# An antibody Fv against a DUF3861 family protein

The target is a DUF3861 family protein from Gammaproteobacteria. Every structure and outcome here is computed, and none has been confirmed experimentally.

Target sequence: MPHQYRVQVQSLDGEAPALQFECQNHDDIFAILALSKGKLAMSEQEQQAFIVGLKLFGEVMMQHRKDELFKEFLPHFKQFMGQLKRTARGQAVGTDPSRE

Starting Fv: VH: QVQLPESGPRLVKPSETLSLTCSVSGESISDGIYGWTWIRQHPGKGLEWIGNIYANGVTFYSPSLKTRLTISIDTSKNQFYLRLNSATAADTAVYYCARLAPDYDFSTGGSDTVDVWGQGTTVTVSS VL: DIVMTQSPLSLPVTPGEPASISCRSSQSDLLFSLYSSVDWYLQKPGQSPQLLIYLISNRYSGVPDRFSGSGSGTYFTLKISRVEAEDVGVYYCMQDDYGQITFGQGTKVEIK

Co-folded model of the target and the binder:
């Protein structure tokens, strides 16, 4: 079952309008945030923006994977996601040549 | 009706390059909807994935074969190819080409399915 | 790399009785993953493999309803509610991890 979310974007520039919408995602975004914490070279705020952005973008893109806009990109996205996963798993076991 | 006959030499000498062609019929490989894959099966053993290619040239290779492996595609001929350098007796297997179908009914998005298989061709690597 | 471990590797069955095959993925986290899925294939004697179940539980076109798939996380099951003689062969689970495909070792189902 897809997870349901409400997304709010509020400008911090004074009285700017807010954006709110509801969406679905196949992933538990909060579980992914917890699992990926500290596993990327990012601040906590950067990780939050990156992961939330990634999941929202990915869900919409996959729903439209037959569209010409996404069709040629999708194999590249697959490669990127694979690389991201390997980076987060910490391929750092003895990877610094000066320390081995 | 989509068909994926494999072709190429059935006997390969050690140290030579194992080369196979998959000729796709019944649909255009260039439409970019599907991926294309090579899978092999050693005598009496299970299935081993070799690698994938997409119409735009993006490839994915099995880590155990990557250093010897090249998969390529020619959309004008509706064909894709397997080349495995420095063949050894351990490369003796039945080689299948197959189609990777995207899952359009569930947006899990990248968990492609092998929905059409070739008949397989036996390649023996022997002196 | 993901390892897909099937159990049992050999499954003698009596026609009309149920059969169950399990598959366990070594992928233990959902880190950045959009997908947690398995497919099931049958290779009948002398034939190419054929797709049975995709995305955990969906029967491919033409697959009898005696075949069903289930599972979540790292543990997946294929069930045959009433085995028939034509169901003999080797069953494989498979996982596609962002373009890296891994098959299980296979489960040989045969009539005893």
């Amino acid at each position: 079952m897809p997870h349901q979310y409400r997304v709010q974007v509020q400008s911090l520039d004074g009285e700017a309008p807010a954006l709110q919408f509801e969406c679905q995602n196949h992933d538990d975004i909060f579980a992914i945030l917890a699992l990926s914490k500290g596993k990327l070279a990012m601040s906590e705020q950067e990780q939050q923006a990156f992961i939330v952005g990634l999941k929202l973008f990915g869900e919409v893109m996959m729903q439209h994977r037959k569209d010409e806009l996404f069709k040629e990109f999708l194999p590249h996205f697959k490669q990127f996601m694979g690389q991201l996963k390997r980076t987060a798993r910490g391929q750092a076991v003895g990877t610094d040549p000066s320390r081995e | 009706q989509v068909q994926l006959p494999e072709s190429g030499p059935r006997l390969v000498k050690p140290s030579e390059t194992l080369s196979l062609t998959c000729s796709v019929s019944g649909e255009s490989i260039s439409d970019g909807i599907y991926g294309w894959t090579w899978i092999r099966q050693h005598p009496g053993k299970g299935l081993e994935w070799i690698g994938n290619i997409y119409a735009n040239g993006v490839t994915f290779y099995s880590p155990s074969l990557k250093t010897r492996l090249t998969i390529s595609i020619d959309t004008s001929k509706n064909q894709f190819y397997l080349r495995l350098n420095s063949a050894t007796a351990a490369d003796t297997a039945v080689y299948y080409c197959a189609r990777l179908a995207p899952d359009y009914d569930f947006s899990t998005g990248g968990s492609d399915t092998v929905d059409v298989w070739g008949q397989g061709t036996t390649v023996t690597v022997s002196s | 790399d993901i390892v897909m471990t099937q159990s049992p590797l050999s499954l003698p069955v009596t026609p009309g009785e149920p059969a169950s095959i399990s598959c366990r993925s070594s992928q233990s986290d959902l880190l950045f993953s959009l997908y947690s899925s398995v497919d099931w294939y049958l290779q009948k004697p002398g034939q190419s493999p054929q797709l049975l179940i995709y995305l955990i539980s969906n029967r491919y076109s033409g697959v009898p309803d005696r075949f069903s798939g289930s599972g979540s996380g790292t543990y997946f099951t294929l069930k045959i509610s009433r085995v028939e003689a034509e169901d003999v062969g080797v069953y494989y689970c498979m996982q596609d991890d962002y373009g890296q495909i891994t098959f299980g070792q296979g489960t040989k189902v045969e009539i005893k």

Binder residues are marked HC (heavy chain) or LC (light chain) and numbered sequentially along each chain; unmarked residues are the target's.

The Fv sits on a largely helical surface. CDR-H2 lies over P75, H76 and Q79, while CDR-H3 reaches R65 and H26. From CDR-L1, LC F32 nestles among L40, I51 and L84. Aspartates from the binder pair with K78, K85 and R89. Each mutant is built on the incumbent, the best design so far, and compared with it.

## Mutant 1

HC G109F enlarges a CDR-H3 glycine that only grazes M62. The swap seems inconsequential for predicted binding and is not kept. The ring reaches M61, M62, L74 and F77, but HC F106 leaves H26, so gains and losses may cancel.

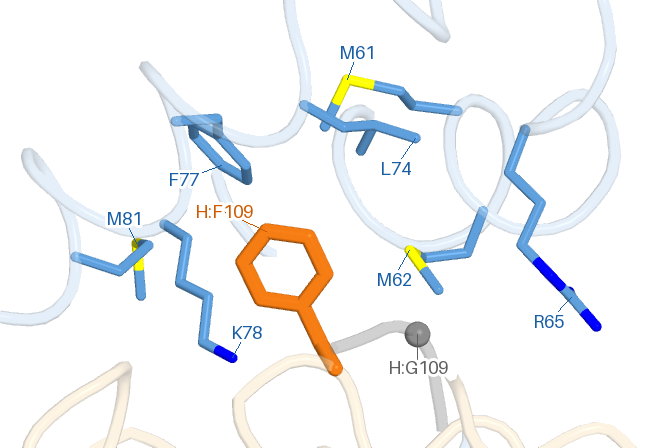
HC G109F near M61, M62, L74 and F77, with the old side chain gray, the new one orange and target residues blue. These views use one predicted model apiece and draw its polar contacts as dashes; the text counts only contacts that most of the models share.

## Mutant 2

LC Y98H replaces a CDR-L3 tyrosine lying against M81, G82 and K85. The binder appears to bind just as tightly in the model, so the incumbent stays. Histidine keeps M81 and G82, suggesting that reaching K85 from here matters little.

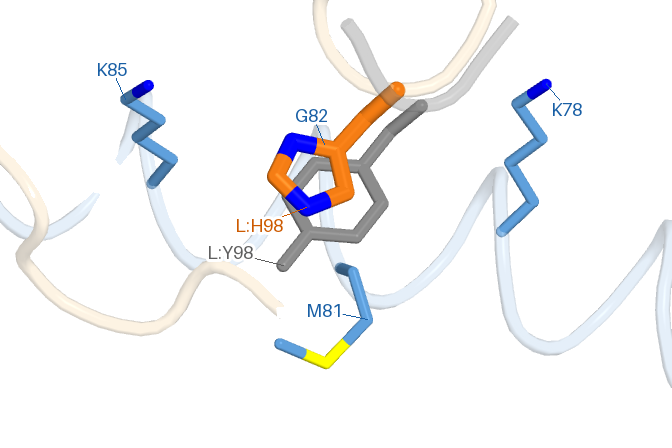
LC Y98H with K78, M81, G82 and K85.

## Mutant 3

HC P102F + LC L30K changes a CDR-H3 proline resting on R65 and a CDR-L1 leucine brushing I32 and L35. This binder is predicted to bind more tightly and becomes the incumbent.

HC F102 packs against M62, R65 and L74, and its backbone hydrogen-bonds to R65. Nearby, HC D103 gains a salt bridge to R65 and HC Y104 a hydrogen bond to E59. LC K30 stays peripheral. Covering hydrophobic surface with the ring is a plausible explanation, but neither swap is tested alone.

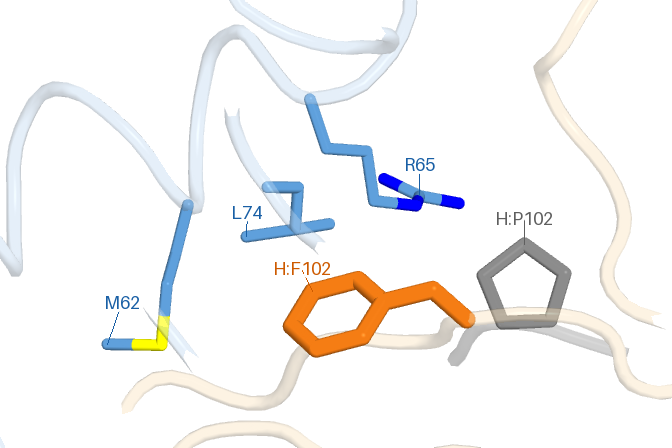
HC P102F with M62, R65 and L74.

## Mutant 4

HC Y61Q + LC D29E alters a CDR-H2 tyrosine without steady contact and the CDR-L1 aspartate paired with R89. Together they seem immaterial to predicted binding and are dropped. HC Q61 remains unengaged, while the longer LC E29 touches L35 and pairs with K39, perhaps trading one salt bridge for an equivalent.

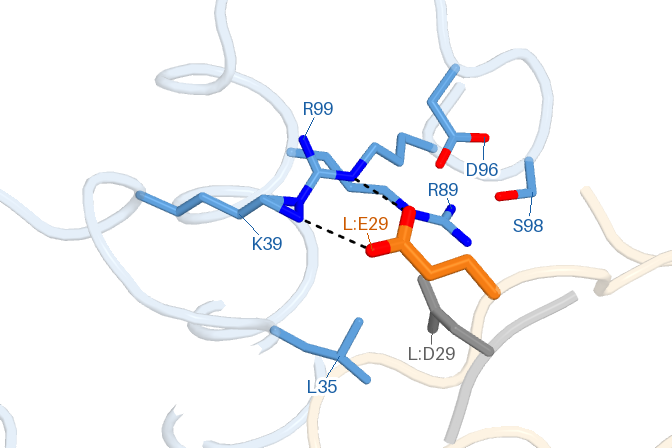
LC D29E with L35, K39 and R89.

## Mutant 5

HC A55S adds a hydroxyl to a CDR-H2 residue with no lasting target contact. Modelled binding appears just as tight, and alanine stays. The serine merely skims E72, probably too lightly to matter.

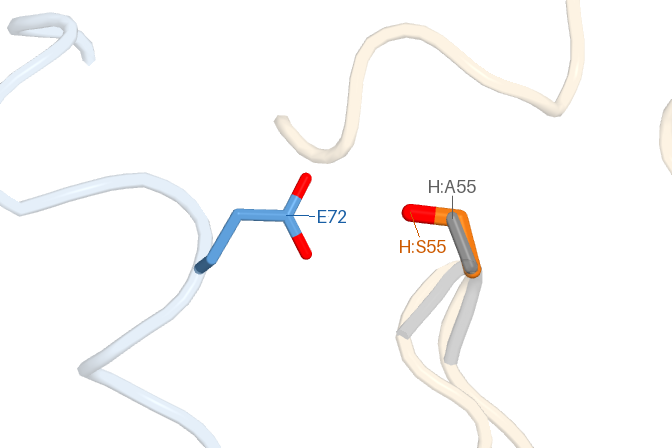
HC A55S beside E72.

## Mutant 6

HC F106P replaces a CDR-H3 phenylalanine that now leans on Q63. The binder is expected to bind more tightly, and this mutant takes over as incumbent. Proline rests on P2, near the target's N-terminus. That exchange alone explains little; proline's restricted backbone may help hold the loop in a suitable shape.

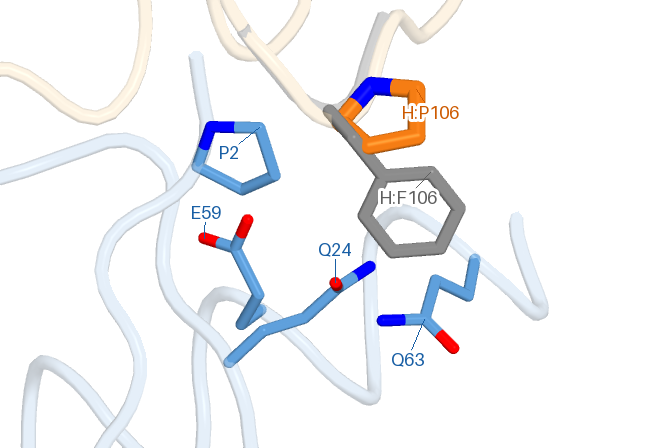
HC F106P with P2, Q24, E59 and Q63.

## Mutant 7

HC Y104L + HC S107T changes two CDR-H3 residues. The tyrosine hydrogen-bonds to E59 and lies against E59, M62, Q63 and R65; the serine touches M1 and hydrogen-bonds to its backbone. The pair seems unfavorable to predicted binding and is discarded.

HC L104 makes no steady contact, HC T107 moves to H26, and the HC D103 salt bridge goes. Losing the tyrosine's ring and hydroxyl is a likely cause, though the threonine may contribute.

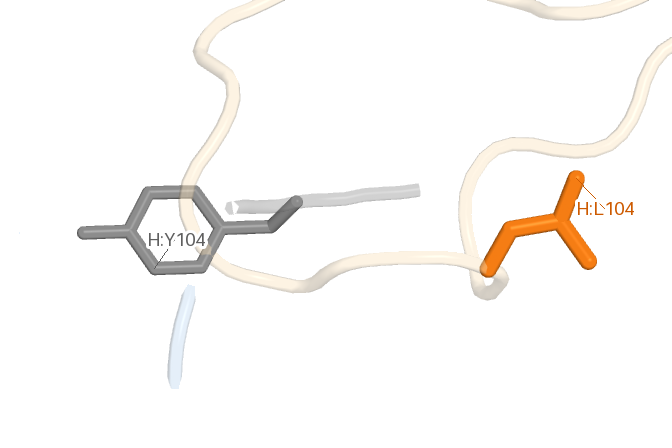
HC Y104L, with the old binder laid onto the new pose and no target residue close enough to draw.

## Mutant 8

LC S33L + LC Y98W replaces a CDR-L1 serine hydrogen-bonded to H26, D27 and K55, and the tyrosine on M81, G82 and K85. The binder appears to hold on just as tightly in the prediction, so neither is kept. LC L33 meets K85, and LC W98 covers M62, F77, K78 and M81. The added packing may offset the lost hydrogen bonds.

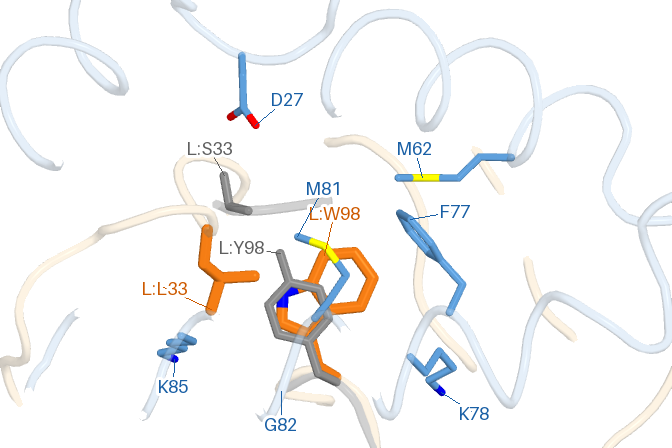
LC Y98W and LC S33L with D27, M62, F77, K78, M81 and K85.

## Mutant 9

HC Y54N + LC F32I shrinks two aromatics. The CDR-H2 tyrosine touches P75 and hydrogen-bonds to K78; the phenylalanine sits among I32, S36, I51, M81, L84 and A88. This binder is predicted to match the incumbent, which stays. HC N54 keeps P75, and LC I32 still meets M81 and L84 while its backbone hydrogen-bonds to K55. Neither ring looks indispensable.

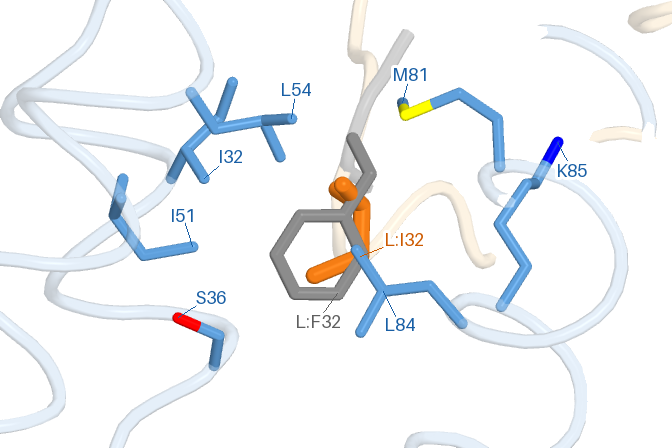
LC F32I with the target's I32, S36, I51, M81, L84 and K85.

## Mutant 10

HC G109N replaces the glycine, now grazing H26 and M62. The swap seems unfavorable to computed binding and is dropped. Asparagine makes the same faint contacts, while LC L31 loses S36 and LC Y98 loses K85. A side chain here may disturb the fit, and the amide, unlike phenylalanine, offers no compensating packing.

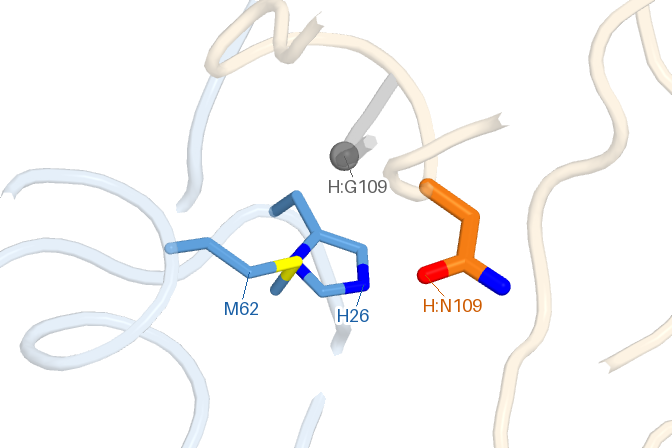
HC G109N beside H26 and M62.

## Mutant 11

HC F60Y adds a hydroxyl to the CDR-H2 ring lying on K78 and Q79. The binder appears to bind less tightly in the model, so phenylalanine stays. Tyrosine keeps that packing and adds hydrogen bonding to the backbone of P75 and Q79, while HC F102 loses its backbone bond to R65. The local contacts do not explain the decline.

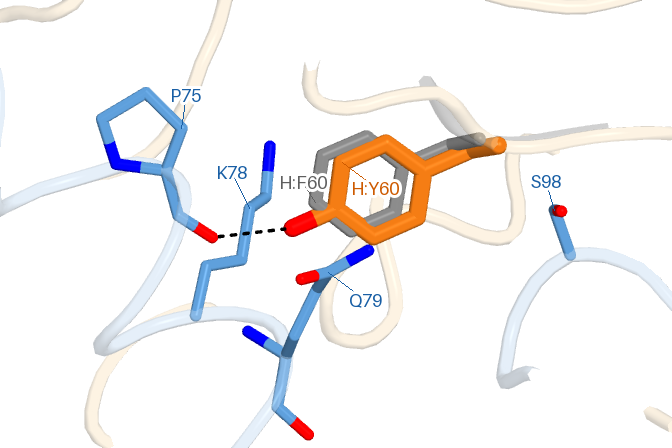
HC F60Y with P75, K78 and Q79.

## Mutant 12

HC G109S + LC L31V changes the same glycine and a CDR-L1 leucine resting on L35, S36 and A88. This binder is expected to bind less tightly and is set aside. HC S109 only brushes H26, the shorter LC V31 loses L35, and HC P106 leaves P2. Either an unproductive polar side chain or the reduced hydrophobic reach could be responsible.

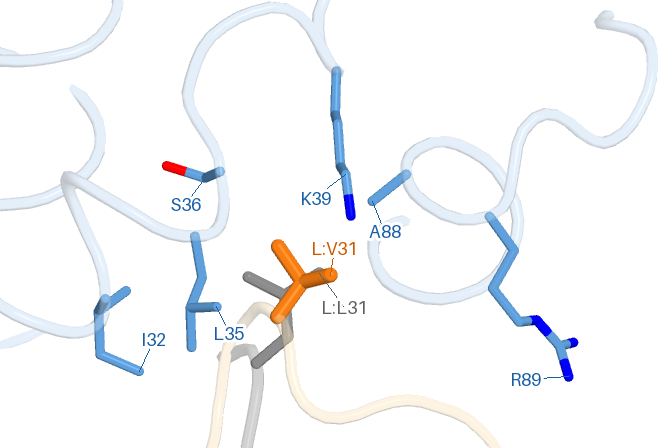
LC L31V with L35, S36 and A88.

## Mutant 13

HC D103Y + HC T108I replaces the CDR-H3 aspartate paired with R65 and a threonine skimming H26. The pair seems inconsequential for predicted binding and is not adopted. HC Y103 finds no steady partner and HC I108 stays marginal, suggesting that this salt bridge is dispensable.

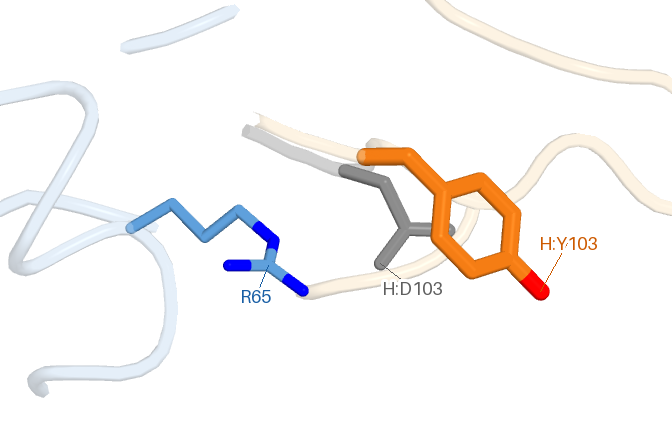
HC D103Y beside R65.

## Mutant 14

HC F60S + LC Y35G removes the ring on K78 and Q79 and a CDR-L1 tyrosine that also lies against K78. Modelled binding appears weaker, and the incumbent stands. HC S60 loses steady contact, and LC G35 just grazes H26. Stripping both rings from the lysine's aliphatic stem probably costs packing, though their shares cannot be separated.

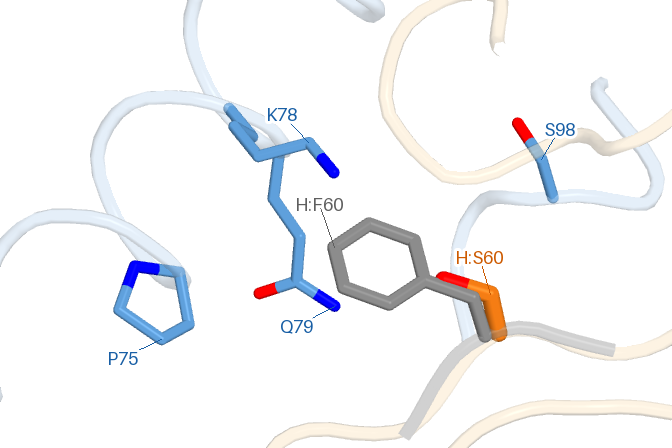
HC F60S with P75, K78 and Q79.

## Mutant 15

HC G109W + LC Q27Y replaces the glycine near H26 and M62 and a CDR-L1 glutamine hydrogen-bonded to K85. This binder is predicted to bind less tightly, so both are dropped.

HC W109 spreads over K55, G58, M62, F77 and M81, and LC Y27 moves to R89. However, HC F102 loses M62 and HC Y104 loses E59. Tryptophan may crowd out useful neighbors, though the light-chain swap could also contribute.

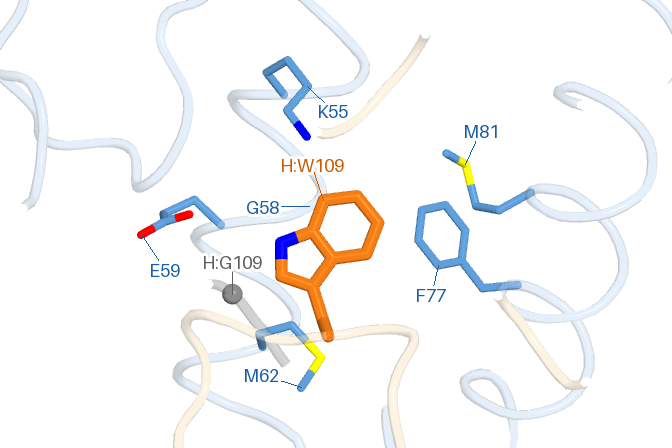
HC G109W with K55, G58, E59, M62, F77 and M81, the old binder laid onto the new pose.

## Mutant 16

HC V58L + LC Y35F alters a CDR-H2 valine on P75, H76 and Q79, and the tyrosine on K78. The swaps seem neutral for predicted binding and are not kept. HC L58 retains P75 and H76, and LC F35 still lies on K78, so the hydroxyl appears unnecessary.

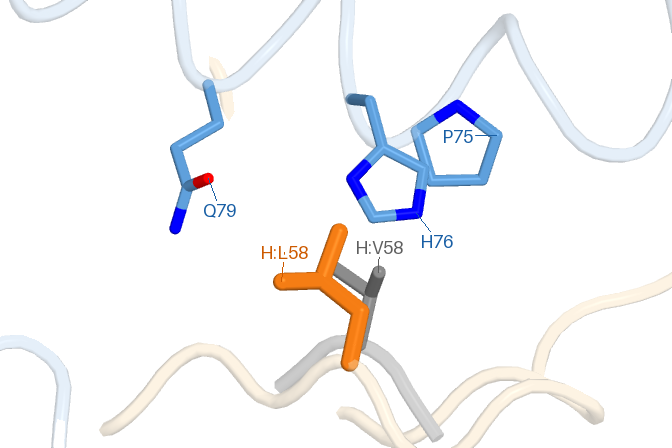
HC V58L with P75, H76 and Q79.

## What the target wants

The best design is mutant 6, carrying HC P102F + HC F106P + LC L30K. It is predicted to bind far better than the start, with a confidently modelled interface.

Final Fv: VH: QVQLPESGPRLVKPSETLSLTCSVSGESISDGIYGWTWIRQHPGKGLEWIGNIYANGVTFYSPSLKTRLTISIDTSKNQFYLRLNSATAADTAVYYCARLAFDYDPSTGGSDTVDVWGQGTTVTVSS VL: DIVMTQSPLSLPVTPGEPASISCRSSQSDKLFSLYSSVDWYLQKPGQSPQLLIYLISNRYSGVPDRFSGSGSGTYFTLKISRVEAEDVGVYYCMQDDYGQITFGQGTKVEIK

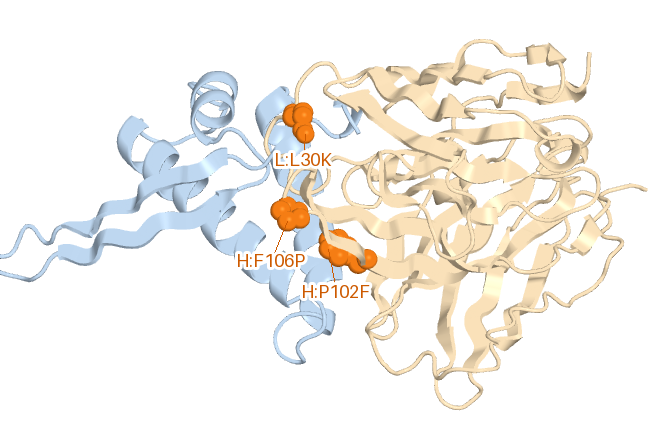
The final complex, with the target pale blue, the binder pale orange and side chains that differ from the start as orange spheres.

In CDR-H3, the predictions favor phenylalanine at HC 102 against M62 and L74, tyrosine at HC 104 reaching E59, and proline at HC 106. Only the proline's benefit is isolated.

Around K78 and Q79 they favor rings: phenylalanine at HC 60 and an aromatic at LC 35. Hydrophobic side chains at LC 31 and LC 32 suit the patch around L35, I51 and L84, while LC 98 tolerates different rings against M81. Acidic HC D112, LC D96 and LC D97 complement K78 and K85, though they go untested.

The predictions discourage tyrosine at HC 60, removing both rings from K78, and small polar side chains at HC 109, where nothing tried beats glycine. Extra contacts alone are a poor guide, especially when they come at a neighbor's expense.